Substitutions in an antibody Fv modelled against a DUF6585 family protein

The target was a DUF6585 family protein from Actinomycetes, possibly one domain of it: MQRAVTDAQLPQALAALQAGHRLVFGELWMTWFEVGSPRKSGPWTQVNQVSISDGRLSVDVVGRWFALTSALVSDIPNFLIFEALATHLSRVHGGSRH

The starting Fv, with its heavy chain (HC) and light chain (LC) each numbered sequentially: VH: EVQLVESGGGLVQPGGSLRLSCAASGFTISDYEMHWVRQAPGKGLEWVASIDLEEDSISYADSVKGRFTISADTSKNTAYLQMNSLRAEDTAVYYCARGHIYISGDGYSLFFPYWGQGTLVTVSS VL: DIQMTQSPSSLSASVGDRVTITCRASQSIGNILAWYQQKPGSAPSLLIYSASILQSGVPSRFSGSRSGTDFTLTISSLQPEDFATYYCQQSYSGSPFTFGQGTKVEIK

Predicted structure:
Amino acid sequence: MQRAVTDAQLPQALAALQAGHRLVFGELWMTWFEVGSPRKSGPWTQVNQVSISDGRLSVDVVGRWFALTSALVSDIPNFLIFEALATHLSRVHGGSRH
Amino acid sequence: EVQLVESGGGLVQPGGSLRLSCAASGFTISDYEMHWVRQAPGKGLEWVASIDLEEDSISYADSVKGRFTISADTSKNTAYLQMNSLRAEDTAVYYCARGHIYISGDGYSLFFPYWGQGTLVTVSS
Amino acid sequence: DIQMTQSPSSLSASVGDRVTITCRASQSIGNILAWYQQKPGSAPSLLIYSASILQSGVPSRFSGSRSGTDFTLTISSLQPEDFATYYCQQSYSGSPFTFGQGTKVEIK
Repeated sequence: MQRAVTDAQLPQALAALQAGHRLVFGELWMTWFEVGSPRKSGPWTQVNQVSISDGRLSVDVVGRWFALTSALVSDIPNFLIFEALATHLSRVHGGSRH
Repeated sequence: EVQLVESGGGLVQPGGSLRLSCAASGFTISDYEMHWVRQAPGKGLEWVASIDLEEDSISYADSVKGRFTISADTSKNTAYLQMNSLRAEDTAVYYCARGHIYISGDGYSLFFPYWGQGTLVTVSS
Repeated sequence: DIQMTQSPSSLSASVGDRVTITCRASQSIGNILAWYQQKPGSAPSLLIYSASILQSGVPSRFSGSRSGTDFTLTISSLQPEDFATYYCQQSYSGSPFTFGQGTKVEIK
């Protein structure tokens, strides 16, 4: 069950995740429990931080010096929705130490 | 759609050389780990070599170290396996595969969700 | 090197049977194990990663579990298309990545 997120409102996207759907943002994807790309994935419990540097979005893991996944912001459809969901889910699952 | 197409297999005598190609489409190989896995006739799977172009790292199985070289040409989106000093025990179908890493509390789990259809290498007198 | 020992080496079962295949690691590897299906003449196809997580598109009749160093692949109700050879694969501590020797499932 996979959905491309092109024009979804943030509440609708959140409800889809809670219903068990996978949301797709170009090459990046997420579910309620996981985030990833075709190369790397992992649970939100391993996510330390979601950051943007030099035009790239990165999803960083706890205790690692490299990103779980990253992509150019220009390559992420609905980037602001992705960033908001990723920040929320990393906090909900306690992957951040904040 | 992700596709991997191996080529370059064939019949070769012991001590000879062969170069395998893995043409990739649907993704850019420089962003991924590429692997070679072989299967001798009627036998199981054996990992051979890996290249991670993003992390600039290469690894080999002990059985092929010093004889095989994995490489890539990003302009052709193609990975290669140069096989030198071939032996009868190198006879196998050679698969190219794209790796995926799942990061958990247990560590890094590497597995292969994408495989080519393989190319047969036969080393015989 | 970490050795993966599969059992049985082959089995025959009827459509609808529950089938279990076991893979034992020579040391602790956590959940760092994948399962593959291979049909004759084809490349392997990923079924399960991280011991128990189903790959996208794999039917729910497939499941995986771990008890210590023993890993189990279960097919809850065997189908005709499940005739194949199954391999486990570990990647604990990086290379070398090792596979079990395979389990051939014949439908009869």

Every structure and every effect on binding described here came from computation, and none was measured.

The first variant carried HC Y32W, and predicted affinity fell. In CDR-H1 of the parent, the best design so far, the tyrosine rested against target P38 and R39. The tryptophan could not be placed with confidence. Its larger ring may have been hard to accommodate beside this target loop, although the uncertain model left that open.

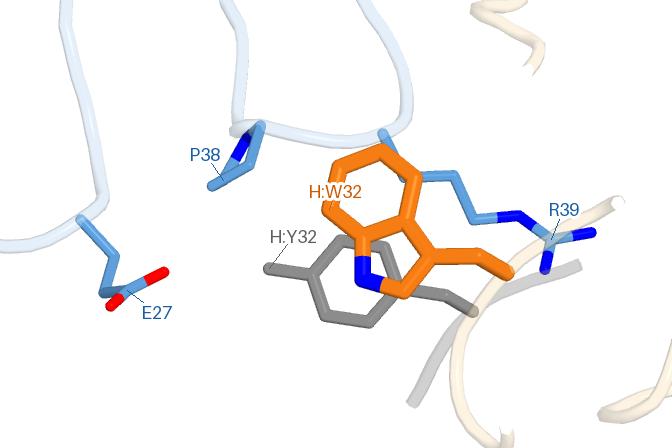
HC Y32W near target E27, P38 and R39, with the old side chain in gray, the new one in orange and target residues in blue. Each close-up shows one of several predicted models, with close polar atoms joined by dashes; a bond that most other predictions lack is treated as absent in the text.

HC E55D, in CDR-H2, left predicted affinity about the same. The glutamate had only grazed target R39, and the shorter aspartate made no lasting contact. Elsewhere, HC E33 gained a salt bridge to R39 while HC D31 lost its backbone hydrogen bond to that residue. The substitution kept the charge and apparently gave up little.

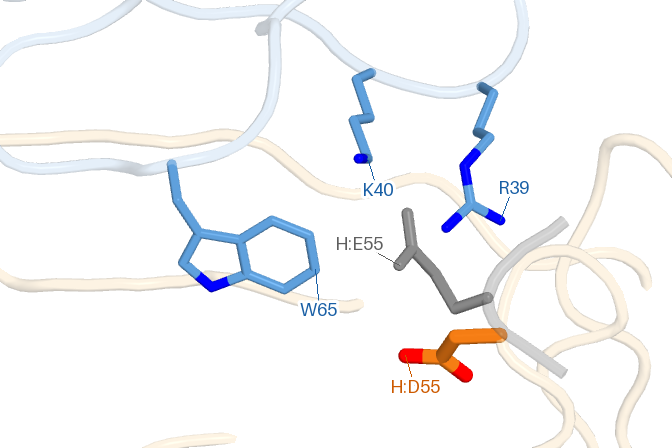
HC E55D with target R39, K40 and W65.

The CDR-H3 substitution HC G105R was predicted to be harmless. The glycine had made marginal contact with target Q46, whereas the arginine came close to target R97. Like charges usually repel, but a long, flexible side chain at the edge of an interface can be screened by water, which may explain the tolerance.

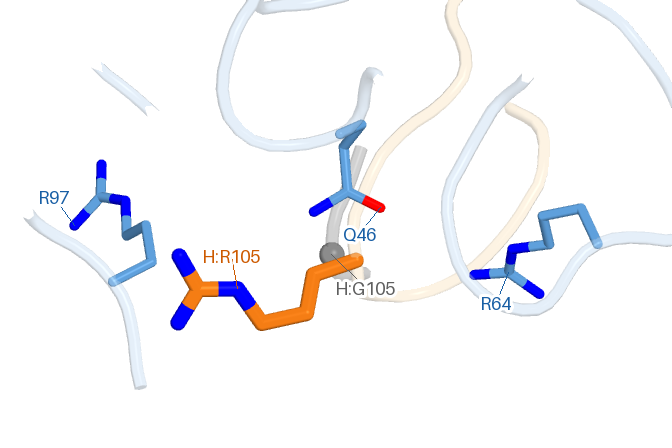
HC G105R with target Q46, R64 and R97.

With HC Y102F, also in CDR-H3, predicted affinity held steady. Both rings lay across target E34, S41, G42 and P43, so the tyrosine hydroxyl seemed dispensable. Glycine has no side chain and leaves a stretch of backbone that a flat ring can approach closely. LC Y49 also came against E34, while HC H100 drew away from the side of target P38.

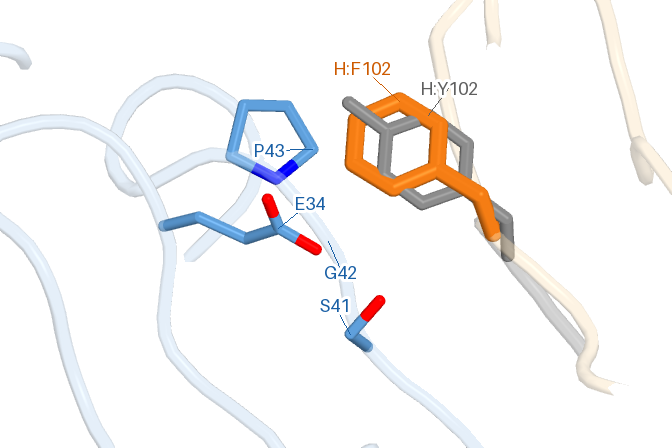
HC Y102F with target E34, S41, G42 and P43.

LC I53L, in CDR-L2, was predicted to be neutral. Isoleucine and leucine each just brushed target E34. Moving a branch within so peripheral a side chain evidently changed little that the target could sense.

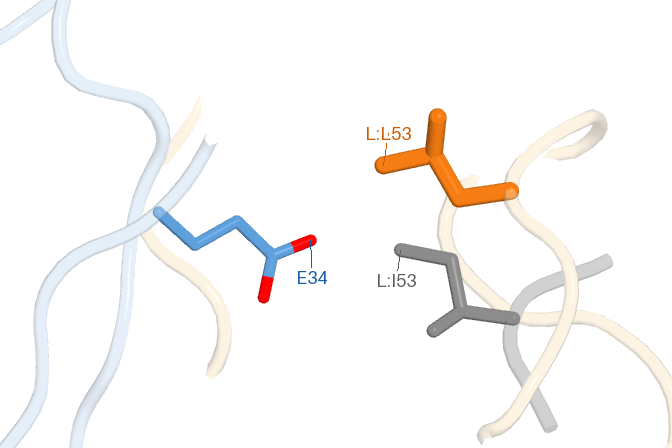
LC I53L with target E34.

Together, HC E54D and HC I103V made no appreciable difference to predicted affinity. The glutamate in CDR-H2 had lain against target R39 and formed a salt bridge with it, while the aspartate scarcely reached it. In CDR-H3, valine preserved the isoleucine's main-chain hydrogen bonding with target S41 and its hydrophobic contact with V61 and L68, and also met F66. Either β-branched residue appeared to suit this nonpolar patch, though opposing effects of the two substitutions could have cancelled.

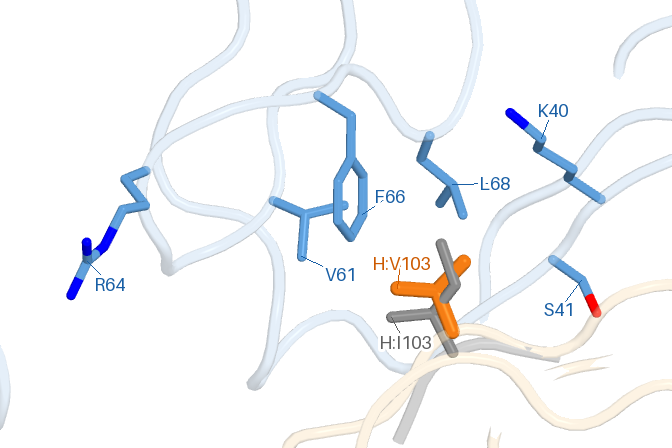
HC I103V with target K40, S41, V61, R64, F66 and L68.

HC S104D was predicted to neither stabilize nor destabilize the complex. The serine in CDR-H3 had lightly touched target Q46 and R64, and the aspartate found no steady partner. Placing a negative charge in the neighbourhood of an arginine was not enough to produce a salt bridge.

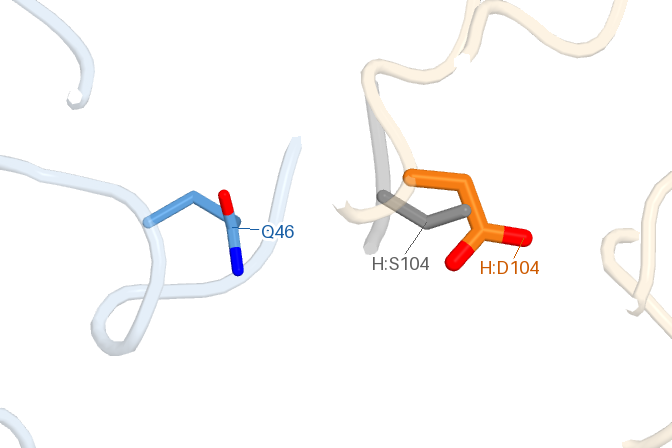
HC S104D with target Q46.

The next variant combined HC Y32L with HC S104T, and predicted affinity rose sharply. Leucine took over the tyrosine's contact with target P38 and R39, and threonine remained as loosely associated with Q46 and R64 as serine had been. Around them, HC E33 settled against R39 and formed a salt bridge, and HC R98 hydrogen-bonded to the P38 backbone. HC D31 lost its backbone hydrogen bond to R39, and HC H100 lost its packing against P38.

A smaller residue at HC 32 may have let its neighbours fit the target loop better, which would agree with the tryptophan result. Neither substitution was tried alone, however, so neither could take the credit, and the HC E33 salt bridge had appeared earlier without benefit. This variant became the parent.

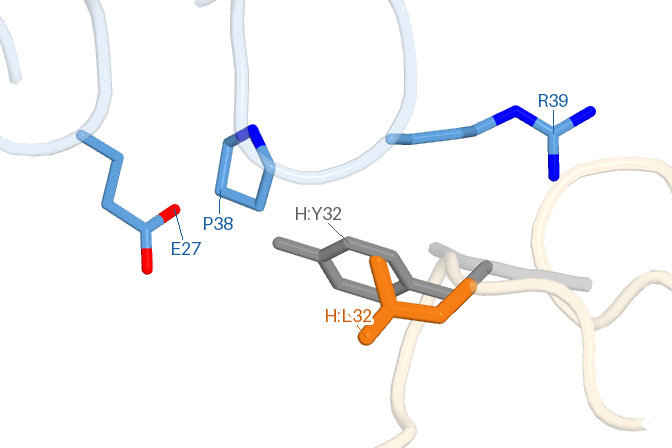
HC Y32L with target E27, P38 and R39.

HC I101P was predicted to destabilize the complex. The isoleucine in CDR-H3 had formed main-chain hydrogen bonds with target R39 and S41 while leaning on K40. Proline kept the K40 contact and the S41 bond but lost the bond to R39, as would be expected of a residue with no amide hydrogen to donate. HC L32 also left P38 and HC E33 left R39, and a new hydrogen bond from HC Y102 to target E34 did not compensate. The backbone pairing here probably helped hold the surrounding contacts in place.

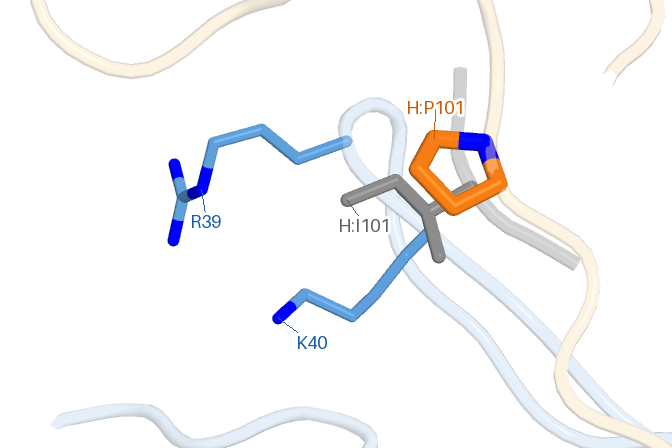
HC I101P with target R39 and K40.

For HC H100E, predicted affinity fell. The histidine in CDR-H3 had hydrogen-bonded to the backbone of target P38, R39 and S41, bonded to the S41 side chain, and nestled against R39 and K40. Glutamate retained only glancing contact with P38 and R39. HC L32 again lost P38, and HC Y102 again bonded to E34. Despite the basic residues nearby, the site seemed to need a compact ring able to donate hydrogen bonds, a role that a carboxylate cannot fill.

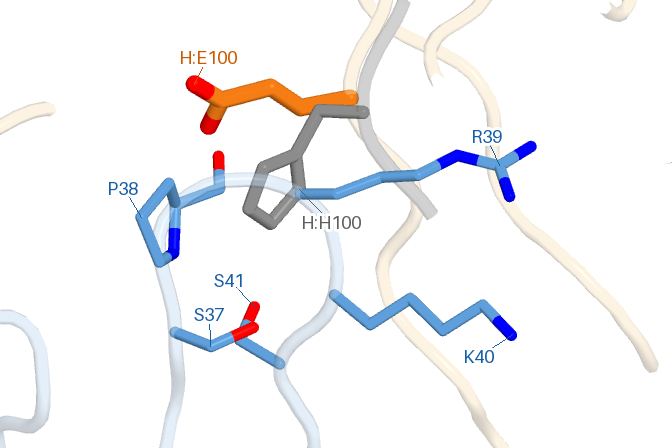
HC H100E with target S37, P38, R39, K40 and S41.

The pair HC D52T and HC G105A was predicted to be harmless. Threonine in CDR-H2 gave up the aspartate's salt bridge to target R39, and HC E54 no longer packed against that arginine. Alanine, like glycine, only skimmed target Q46. With HC E33 and E54 still supplying negative charge around R39, the lost salt bridge may have been redundant.

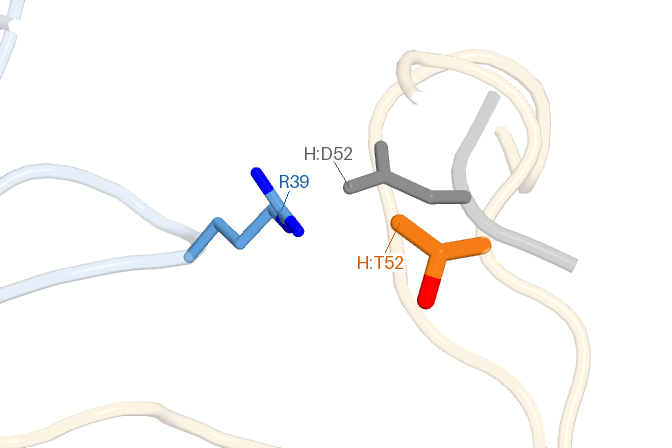
HC D52T with target R39.

HC D31H, in CDR-H1, was predicted to be helpful. Neither the aspartate nor the histidine had more than fleeting contact with target R39. Elsewhere, HC E33 lost its packing against R39 and HC E54 lost its salt bridge to it, so the contacts did not explain the gain. The substitution was carried forward into a new parent.

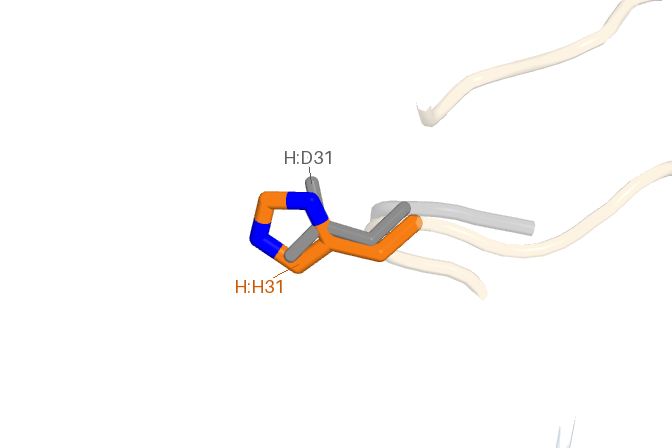
HC D31H, with no target residue close enough to be drawn.

With HC Y102L, predicted affinity dropped steeply. The tyrosine had covered target E34, S41, G42 and P43, whereas leucine made only slight contact with S41 and G42. HC H100 also lost its hydrogen bond to the S41 backbone, although HC E54 regained its salt bridge to R39. Since phenylalanine had been tolerated, hydrophobicity alone seemed insufficient, and the branched leucine probably lacked the reach and flat face to engage this strand.

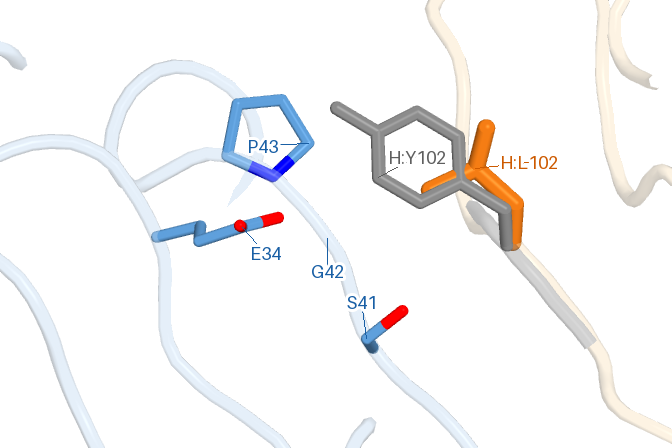
HC Y102L with target E34, S41, G42 and P43.

HC Y108D was predicted to stabilize the complex. The tyrosine in CDR-H3 had hydrogen-bonded to target R64 and rested against R64 and F66. Aspartate exchanged those contacts for a salt bridge to R64, and HC T104 gained a backbone hydrogen bond to the same residue. A short acid appeared to complement this loop arginine better than a bulky ring did, perhaps also by letting the CDR approach more closely. This variant became the parent.

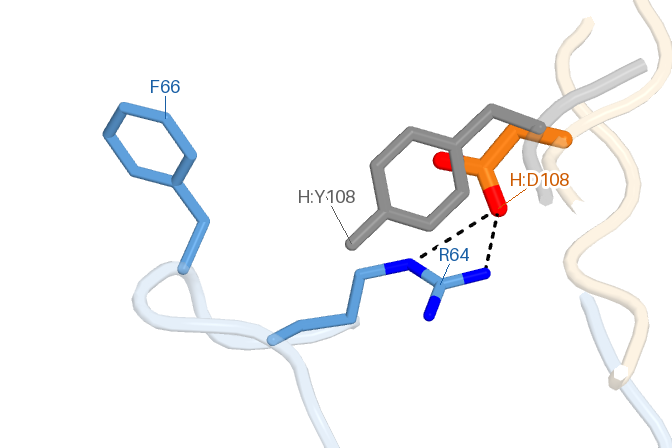
HC Y108D with target R64 and F66.

Predicted affinity was essentially unchanged by HC Y102K. In this parent the tyrosine lay over target S41, G42 and P43. Lysine kept contact with G42 and extended to a salt bridge with E34. In addition, HC E55 came against target R39 and paired with K40, and HC I103 met Q46. These new interactions plausibly offset the lost ring, so an aromatic residue was not the only option here. The parent kept its tyrosine.

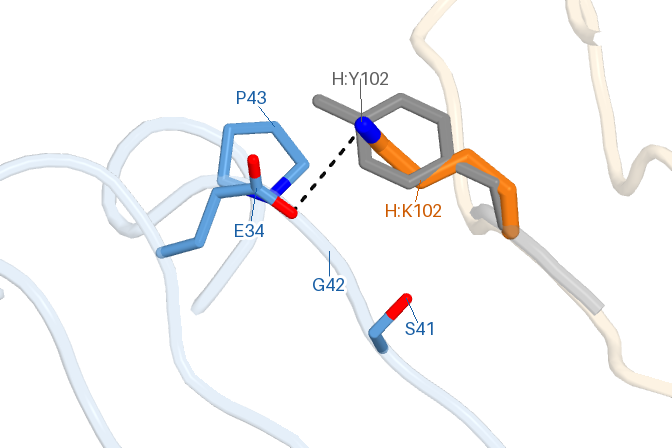
HC Y102K with target E34, S41, G42 and P43.

HC E54D, this time alone, was predicted to be neutral. The glutamate had rested against target R39, and the aspartate did so while adding a salt bridge. As in earlier variants, the coming and going of a salt bridge to R39 was a poor guide to the outcome.

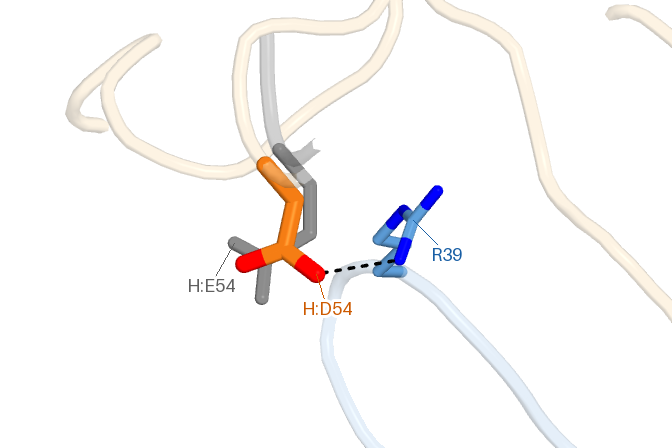
HC E54D with target R39.

Combining HC Y102V with HC D108L was predicted to be very harmful. Valine hardly reached target S41 and G42 and abandoned P43, much as leucine had at that position. At HC 108, leucine replaced the salt bridge to target R64 with nonpolar contact to F66. Both losses probably mattered, but their shares could not be separated.

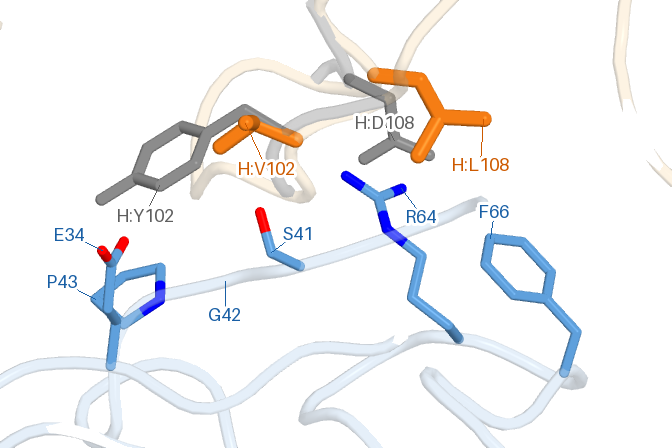
HC Y102V and HC D108L with target E34, S41, G42, P43, R64 and F66.

When HC E54M was paired with HC D108L, predicted affinity fell. Methionine lay against target R39 as glutamate had, and leucine again traded the R64 salt bridge for contact with F66. HC H31 gained a backbone hydrogen bond to R39 and HC I101 came against it, but HC Y102 lost its hold on S41, G42 and P43. The decline fitted a preference for an acid at HC 108, although the methionine or the displaced tyrosine could also have contributed.

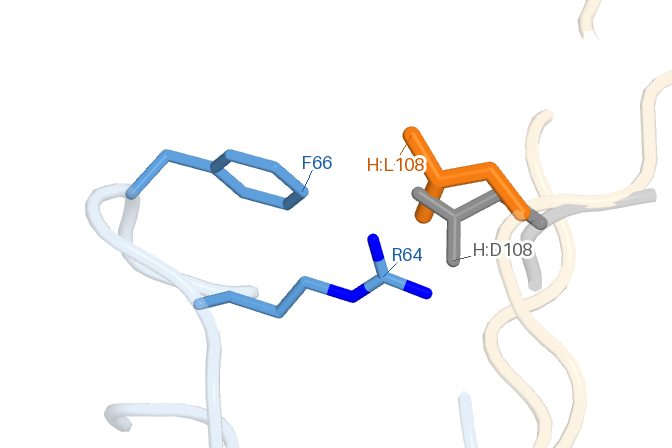
HC D108L with target R64 and F66.

The best design overall carried HC D31H, Y32L, S104T and Y108D. Its interface was modelled with confidence, and its predicted affinity was far above that of the starting Fv.

Its sequence was: VH: EVQLVESGGGLVQPGGSLRLSCAASGFTISHLEMHWVRQAPGKGLEWVASIDLEEDSISYADSVKGRFTISADTSKNTAYLQMNSLRAEDTAVYYCARGHIYITGDGDSLFFPYWGQGTLVTVSS VL: DIQMTQSPSSLSASVGDRVTITCRASQSIGNILAWYQQKPGSAPSLLIYSASILQSGVPSRFSGSRSGTDFTLTISSLQPEDFATYYCQQSYSGSPFTFGQGTKVEIK

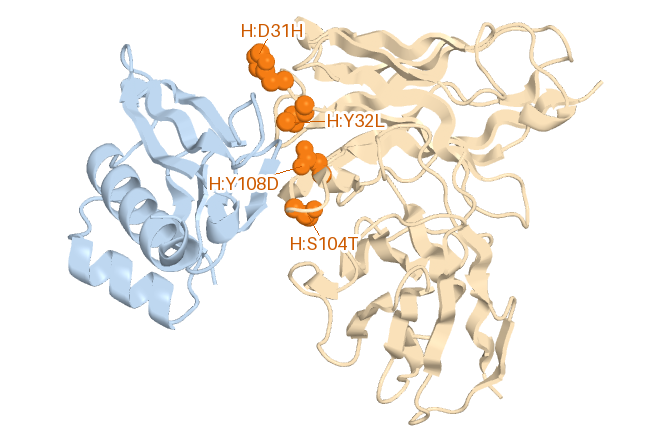
The final complex, with the target in pale blue, the binder in pale orange and side chains that differ from the start as orange spheres.

The predictions favored a binder whose CDR-H3 ran along target R39 to P43. This called for histidine at HC 100 to bond with the target backbone, and for main-chain pairing through HC 101 and 103, with isoleucine or valine at 103 facing target V61 and L68. HC 102 needed an aromatic ring over G42 and P43, or a lysine able to reach E34. On either side, the best design offered aspartate at HC 108 to target R64, supported by the backbone of HC T104, and leucine at HC 32 to target P38 and R39, a choice tested only together with that threonine. Histidine was preferred to aspartate at HC 31 for reasons that remained unclear.

Acids surrounded target R39, but the individual salt bridges from HC 52 and 54 appeared expendable, and HC 55, HC 105 and LC 53 tolerated the substitutions tried. The predictions argued against tryptophan at HC 32, glutamate at HC 100, proline at HC 101 and leucine at HC 102. On the weaker evidence of paired substitutions, they also disfavored valine at HC 102 and leucine at HC 108.